User: The target is a GIY-YIG domain-containing protein from an Omnitrophica bacterium.

Target sequence: MASLNMQGPYVLVPDKIDEVVPAKTPGNYAIGYVADSDFIVRYVGRASTDLNRELKGMVYRLSDCLFFKFSMAKSSKEAFKKECINYHDFGGNTQLKNTGHPVRRNGEEDWKCPCCDV

Starting nanobody, numbered sequentially along its chain: QVQLQESGGGLVQPGGSLRLSCAASGSVDNIESIGWYRQAPGKQREQVATIIGKTHIVYADSVKGRFTISRDNAKNTVYLQMNSLKPEDTAVYYCNAFWRDSSGRLRDSWGQGTQVTVSS

Computed backbone of the complex, before any changes:
């Protein structure tokens, strides 16, 4: 059984994000809905520098997904690794709303996904 | 521990209006979101309009500008004003709430649904 190891779920709105999510920290998030008290993951992501800001950018992006979970990461590299694990654990782009595998940004070209050769 | 009761559905001609009501009872102070979903025959249930937290509102793209959600906190009642109704709005409309139980776990509640039919 796949696990996010994250805090939540919380309603995905700016006020709740400010209440529970620290600014200026790298981290991971999942966005989804709740059915029968279970959080159903529909999108996964990471923040390299500011998880609070990244989550605010996701507000209203997924109209059927009103809740989020999050976790802080020790570094942007650890956030990339966790995003990859979450992406694969929850079915990749065949089951998630993510359009593809987590991408590497500038300066991250040698980071490896722990789950695949991408 | 949150109970929801819908009312206001019915048969209406295209271009017409209806107002749905959802009365909430029980642990209403613990509600974190409340709103409306709909399900047409053979389709998945879809979010229509939801009040999240204190004042944030989300509408489905297909109803923006035609539907308005509002709340009367004194009556613990949420309304969906549906204007300019189209045949594709035909569905069972469900009230839904997410609320926190005494252990802090997020729970969902659904009403029985009310039928809206838009037909000539």
């Amino acid at each position: 059984m796949a696990s996010l190891n994250m805090q939540g779920p919380y309603v995905l709105v700016p006020d709740k994000i400010d209440e529970v999510v620290p600014a200026k920290t790298p981290g991971n998030y999942a966005i989804g809905y709740v059915a029968d008290s279970d959080f159903i993951v529909r999108y996964v992501g990471r923040a390299s520098t500011d998880l609070n800001r990244e989550l605010k950018g996701m507000v209203y992006r997924l109209s059927d997904c009103l809740f989020f979970k999050f976790s802080m990461a020790k570094s942007s590299k650890e956030a990339f690794k966790k995003e990859c694990i979450n992406y694969h654990d929850f079915g990749g782009n065949t089951q998630l709303k993510n359009t593809g595998h987590p991408v590497r940004r500038n300066g991250e070209e040698d980071w490896k996904c722990p789950c695949c050769d991408v | 521990q949150v109970q929801l009761q819908e009312s206001g559905g019915g048969l209406v001609q295209p271009g017409g209006s209806l107002r749905l009501s959802c009365a909430a009872s029980g642990s209403v102070d613990n509600i974190e979101s409340i709103g409306w979903y709909r399900q047409a025959p053979g389709k998945q249930r879809e979010q229509v309009a939801t009040i999240i937290g204190k004042t944030h509102i989300v509408y489905a793209d297909s109803v923006k500008g035609r539907f308005t959600i509002s709340r009367d906190n004194a009556k613990n009642t949420v309304y969906l004003q549906m204007n300019s109704l189209k045949p594709e709005d035909t569905a069972v409309y469900y009230c839904n709430a997410f609320w926190r139980d005494s252990s802090g776990r997020l729970r969902d509640s659904w009403g029985q649904g009310t039928q809206v039919t838009v037909s000539s």

Reply: Every structure and binding effect described here is computed rather than measured.

User: Say whether the nanobody substitutions S to Y at position 33 and V to I at position 58 raise binding.

Reply: They don't; they lower predicted binding. In the starting binder, S33 in CDR1 grazes target F67, while V58 in CDR2 rests against target Y60 and L66. The variant has no reliable modelled pose. Either larger side chain might crowd the interface, but their effects cannot be separated.

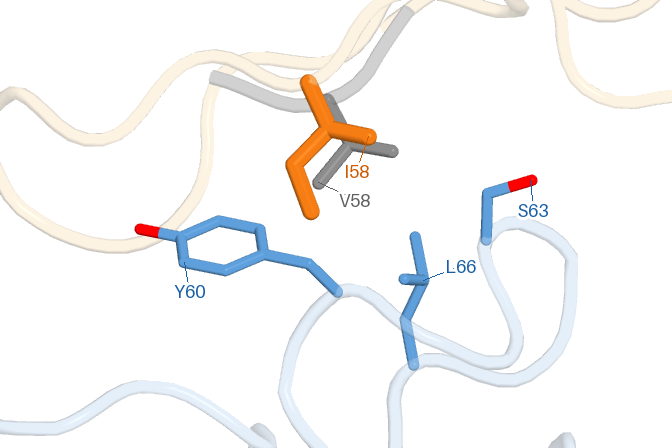
V to I at position 58, with the old side chain gray, the new one orange, and target Y60, S63 and L66 blue. Dashes in these pictures mark polar contacts in a single prediction; only those that persist from model to model count as bonds in the text.

User: What is the expected outcome of D to L at position 108?

Reply: Probably diminished binding, so the starting design remains the current lead. D108 in CDR3 lightly brushes target D36 and S37. Leucine may be too greasy for these polar neighbours, though the variant cannot be placed confidently enough to tell.

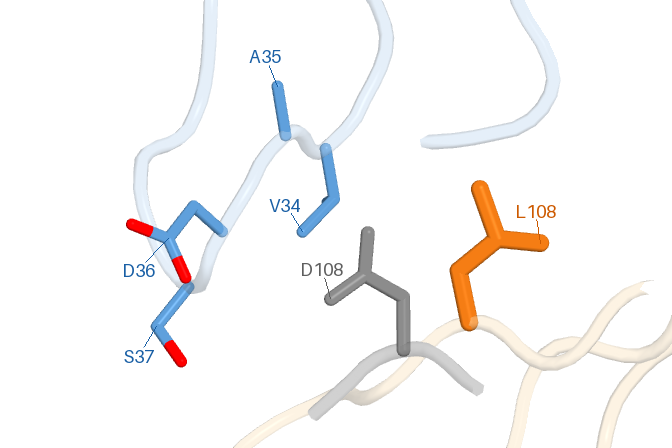
D to L at position 108, with target V34, A35, D36 and S37.

User: Is S to A at position 33 an improvement or a regression?

Reply: A predicted improvement, and it becomes the current lead. The serine's faint contact with target F67 goes, and alanine makes no lasting contact of its own. Elsewhere, binder D108 gains a hydrogen bond to the backbone of target S37. Removing the hydroxyl may therefore help indirectly, by letting the binder settle differently.

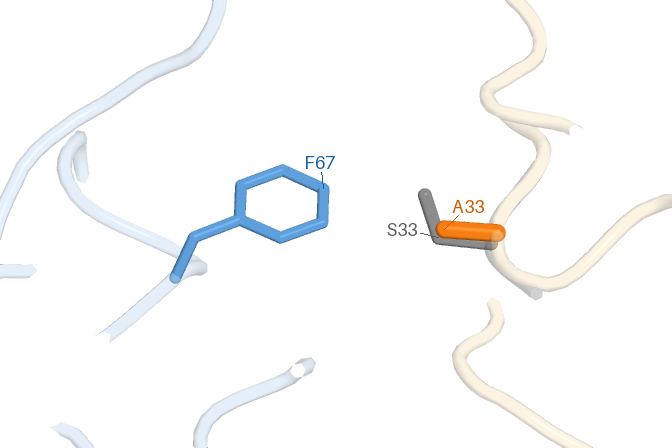
S to A at position 33, with target F67.

User: Would R to K at position 105 plus L to K at position 106 disrupt binding?

Reply: Yes, predicted binding is severely disrupted, and no dependable pose emerges. In the lead's CDR3, R105 only skims target S37 and D38, whereas L106 nestles against target P9, V34 and F67. Putting a charge into that nonpolar patch is a plausible cause, although the trial does not isolate it.

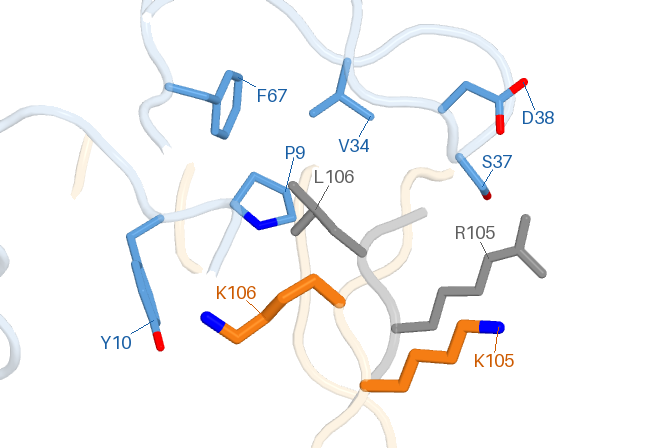
R to K at position 105 and L to K at position 106, with target P9, V34, S37, D38 and F67.

User: Does binding get worse or better with I to M at position 52?

Reply: Most likely neither, so the lead keeps isoleucine. I52 in CDR2 lies against target V11 and V13, while methionine meets target L12, V13 and L66. One set of hydrophobic contacts appears to replace another of similar value.

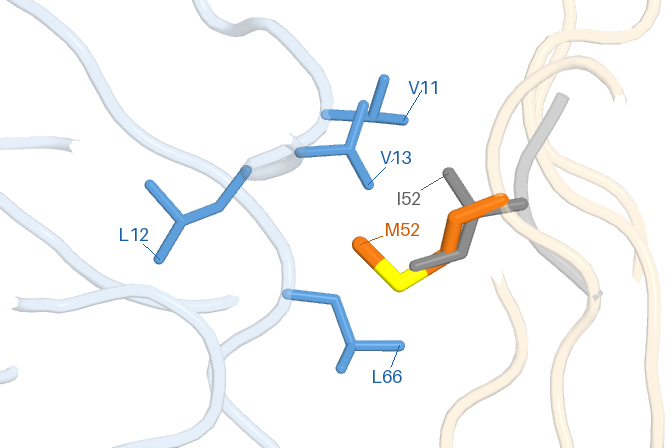
I to M at position 52, with target V11, L12, V13 and L66.

User: Judge D to N at position 108: does binding drop?

Reply: Yes, it drops in the prediction. Binder D108 hydrogen-bonds to the backbone of target D36 and S37, despite sitting near the negative charge of D36. Asparagine removes that repulsion but holds no steady contact, which suggests the hydrogen bonds are worth more than the repulsion costs.

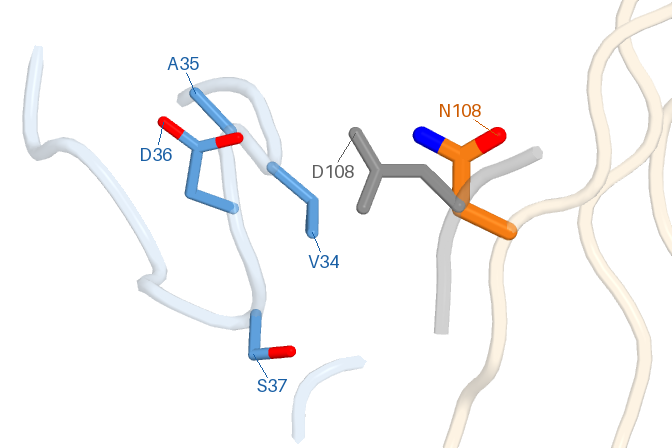
D to N at position 108, with target V34, A35, D36 and S37.

User: Say whether I to Y at position 52 with F to I at position 98 raises binding.

Reply: It doesn't; computed binding falls. Binder Y52 keeps target V11 but trades V13 for L66. In CDR3, I98 touches target V34 and F67, as phenylalanine does. Binder H56 gains contact with target Y60, but binder T50 loses target L66 and binder V58 loses target Y60. The bulky tyrosine may displace CDR2, though either substitution could contribute.

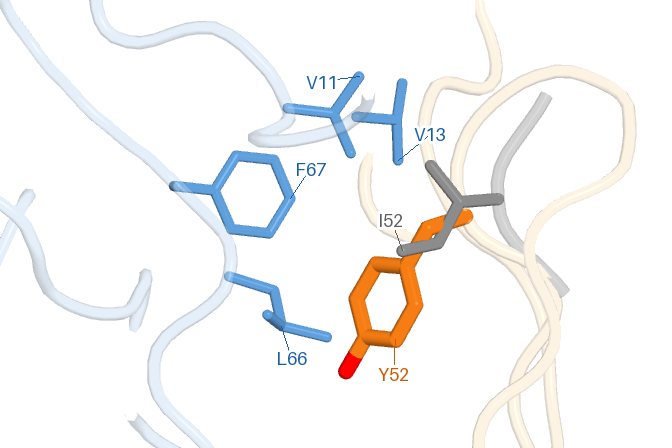
I to Y at position 52, with target V11, V13, L66 and F67.

User: What is the expected outcome of I to V at position 52 with D to E at position 108?

Reply: Probably improved binding, and both substitutions enter the current lead. Although smaller, binder V52 retains target V11 and V13 and adds L66. Binder E108 gives up the aspartate's backbone hydrogen bonds and only grazes target V34 and D36, but the close pairing of negative charges is gone. Binder H56 also gains target Y60, while binder L106 loses target P9. A neater hydrophobic fit, less repulsion or both could explain the gain.

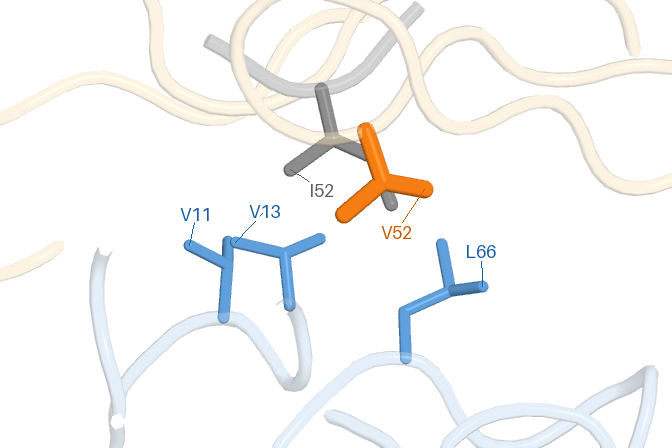
I to V at position 52, with target V11, V13 and L66.

User: Is H to R at position 56 with R to Y at position 100 an improvement or a regression?

Reply: Neither; it is predicted to perform on par and is not carried forward. H56 in CDR2 leans on target V13 and Y60, whereas arginine lies along V13 and V59 and hydrogen-bonds to the target backbone at L12 and C65. In CDR3, Y100 preserves the arginine's hydrogen bond to the backbone of target P9. Binder E32 gains contact with target V11 and a salt bridge to target K16. These added contacts leave the flat result unexplained.

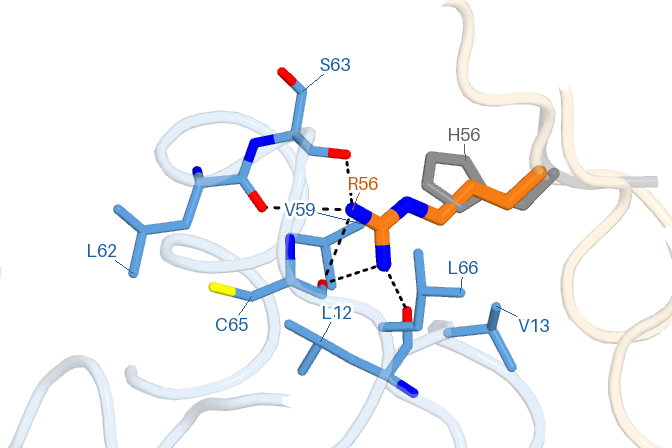
H to R at position 56, with target L12, V13, V59 and C65.

User: Would E to L at position 32 with V to Q at position 58 disrupt binding?

Reply: Yes, modelled binding falls sharply. In CDR1, L32 turns a glancing contact with target V11 into a firm one. However, where binder V58 sits against target S63 and L66, glutamine merely brushes Y60, D64 and L66. Binder T50 also loses target L66, although binder L106 gains a backbone hydrogen bond to target S37. Looser packing around the longer, polar glutamine may outweigh the gains, but the change at position 32 could share the blame.

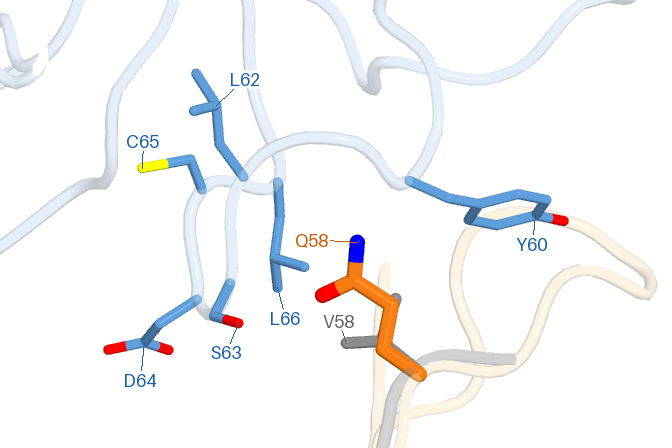
V to Q at position 58, with target Y60, S63, D64 and L66.

User: Does binding get worse or better with V to L at position 58?

Reply: Worse, most likely. Leucine contacts target Y60 instead of S63 and L66, and binder T50 and V52 both lose target L66 too. Being hydrophobic seems insufficient here: valine's compact shape probably lets its neighbours close around that target leucine.

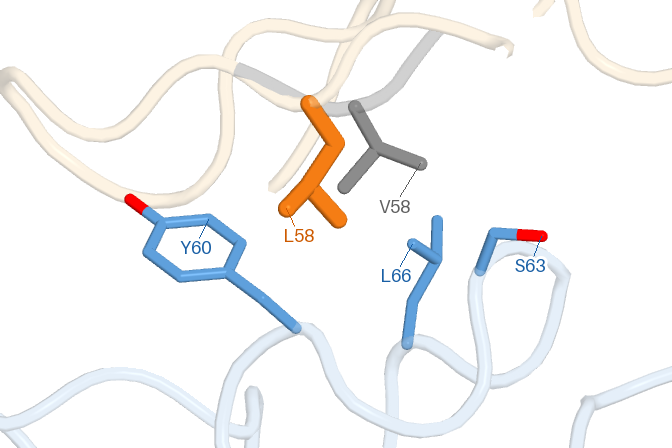
V to L at position 58, with target Y60, S63 and L66.

User: Judge V to H at position 52 with H to D at position 56: does binding drop?

Reply: Yes, it is predicted to drop steeply. In the lead, V52 meets target V11, V13 and L66, and binder H56 meets target V13 and Y60. The variant yields no trustworthy pose. A polar ring and a carboxylate would both be costly to bury against this largely nonpolar surface, which may explain the loss.

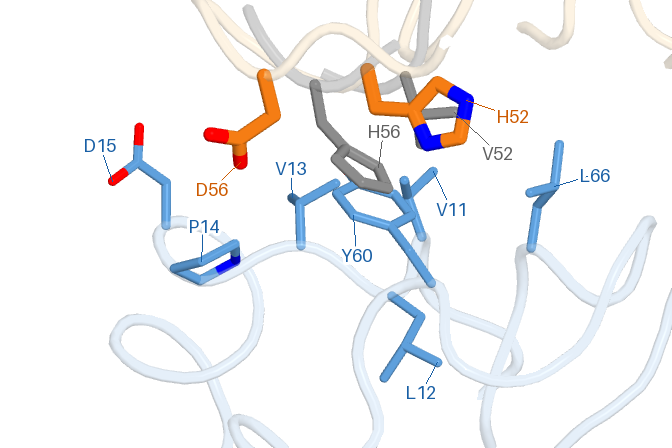
V to H at position 52 and H to D at position 56, with target V11, V13, Y60 and L66.

User: Say whether F to I at position 98 alone raises binding.

Reply: It doesn't; predicted binding is flat, and the lead keeps F98. Both side chains cover target V34 and F67, so an aromatic ring seems unnecessary. Binder L106 regains target P9, and binder H56 and E108 add hydrogen bonds to target Y60 and the D36 backbone respectively, without net benefit. This points to tyrosine at position 52 as the likelier problem in the earlier pairing, although the lead has since changed.

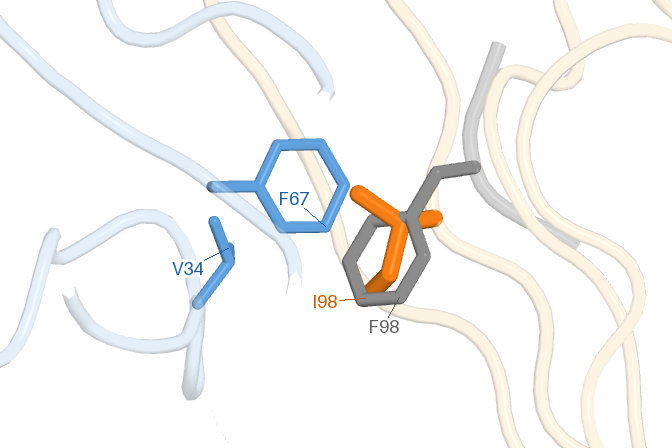
F to I at position 98, with target V34 and F67.

User: What is the expected outcome of V to W at position 52 with F to W at position 98?

Reply: Probably greatly diminished binding. Binder V52 already fits against target V11, V13 and L66, and binder F98 against target V34 and F67. With two tryptophans, no convincing placement is found. One or both may be too large for the space.

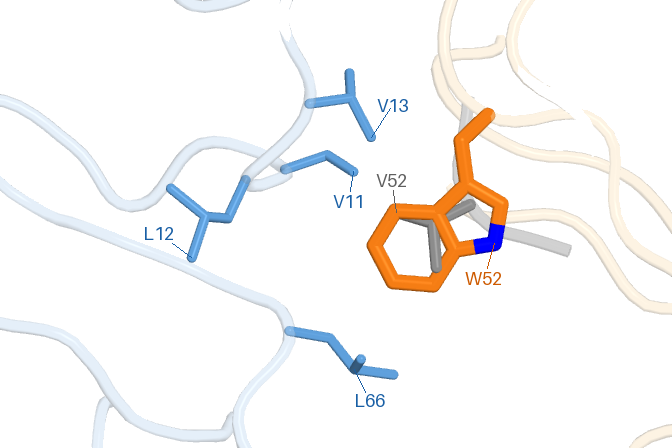
V to W at position 52, with target V11, L12, V13 and L66.

User: Is H to K at position 56 an improvement or a regression?

Reply: An improvement in computed binding, making this the current lead. Lysine keeps the histidine's contacts with target V13 and Y60, adds V59, and hydrogen-bonds to the target backbone at L12 and V59. Its flexible carbon chain can plausibly lie along the nonpolar surface while its amino group reaches backbone carbonyls. Arginine also reaches the backbone, but lacks the packing on target Y60, and its flat result involves a second substitution.

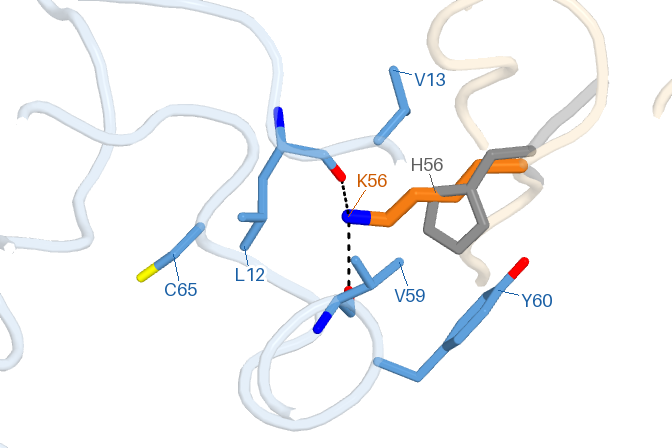
H to K at position 56, with target L12, V13, V59 and Y60.

User: Would L to M at position 106 with E to D at position 108 disrupt binding?

Reply: Yes, binding is predicted to weaken. Binder M106 keeps the leucine's contact with target F67 and adds V34, and binder R107 gains a hydrogen bond to target S37. Where binder E108 hardly reaches target D36, aspartate hydrogen-bonds to its backbone but brings the two negative charges close again. That repulsion may outweigh the new contacts, though a cost from methionine cannot be excluded.

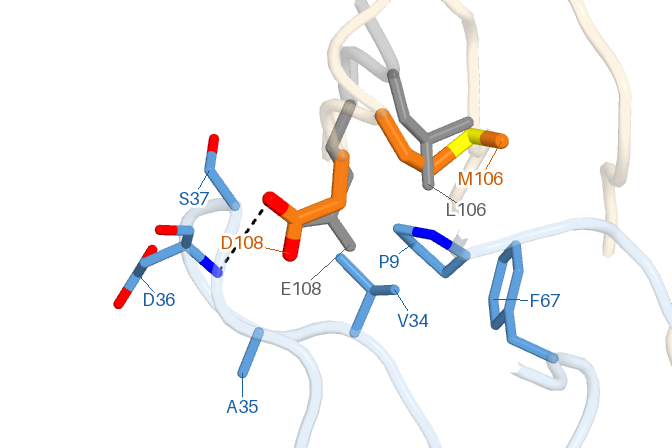
L to M at position 106 and E to D at position 108, with target V34, D36, S37 and F67.

User: Which design is best overall, and what does this target want from a binder?

Reply: The best carries S to A at position 33, I to V at position 52, H to K at position 56 and D to E at position 108. It is predicted to bind far better than the start, with a confidently modelled interface.

Its sequence: QVQLQESGGGLVQPGGSLRLSCAASGSVDNIEAIGWYRQAPGKQREQVATIVGKTKIVYADSVKGRFTISRDNAKNTVYLQMNSLKPEDTAVYYCNAFWRDSSGRLRESWGQGTQVTVSS

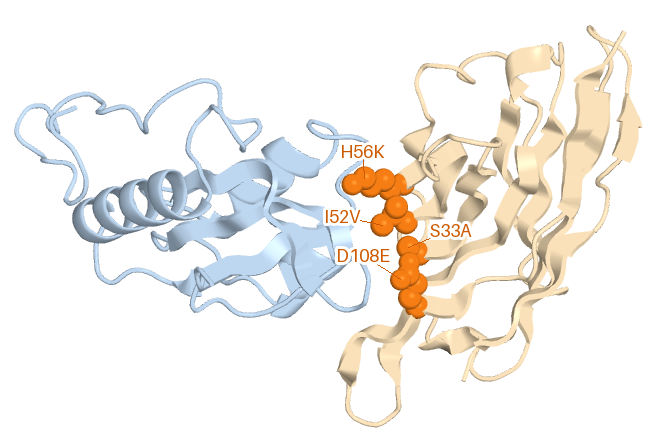
The final complex, with the target pale blue, the binder pale orange, and side chains that differ from the start as orange spheres.

The predictions favor a closely fitted hydrophobic interface bordered by hydrogen bonds to the target backbone. In CDR2, compact T50 and V52 together cover target V11, V13 and L66, while binder V58 rests on target S63 and seems to support their fit. In CDR3, F98 covers target V34 and F67, with isoleucine serving about as well, and binder L106 adds nonpolar contact with target F67.

For the backbone bonds, they favor a long, flexible donor at binder position 56, with lysine reaching target L12 and V59. Binder R100 and framework Q47 supply further bonds to target P9 and S63 respectively. Small alanine suits position 33. At position 108, the best designs keep an acidic residue without pressing it against target D36, though glutamate is never tested alone.

The predictions disfavor leucine at position 58 and leucine or asparagine at 108. On the less certain evidence of paired substitutions, they also argue against rings at 33 or 52, other larger residues at 58, a negative charge at 56 and a positive charge at 106.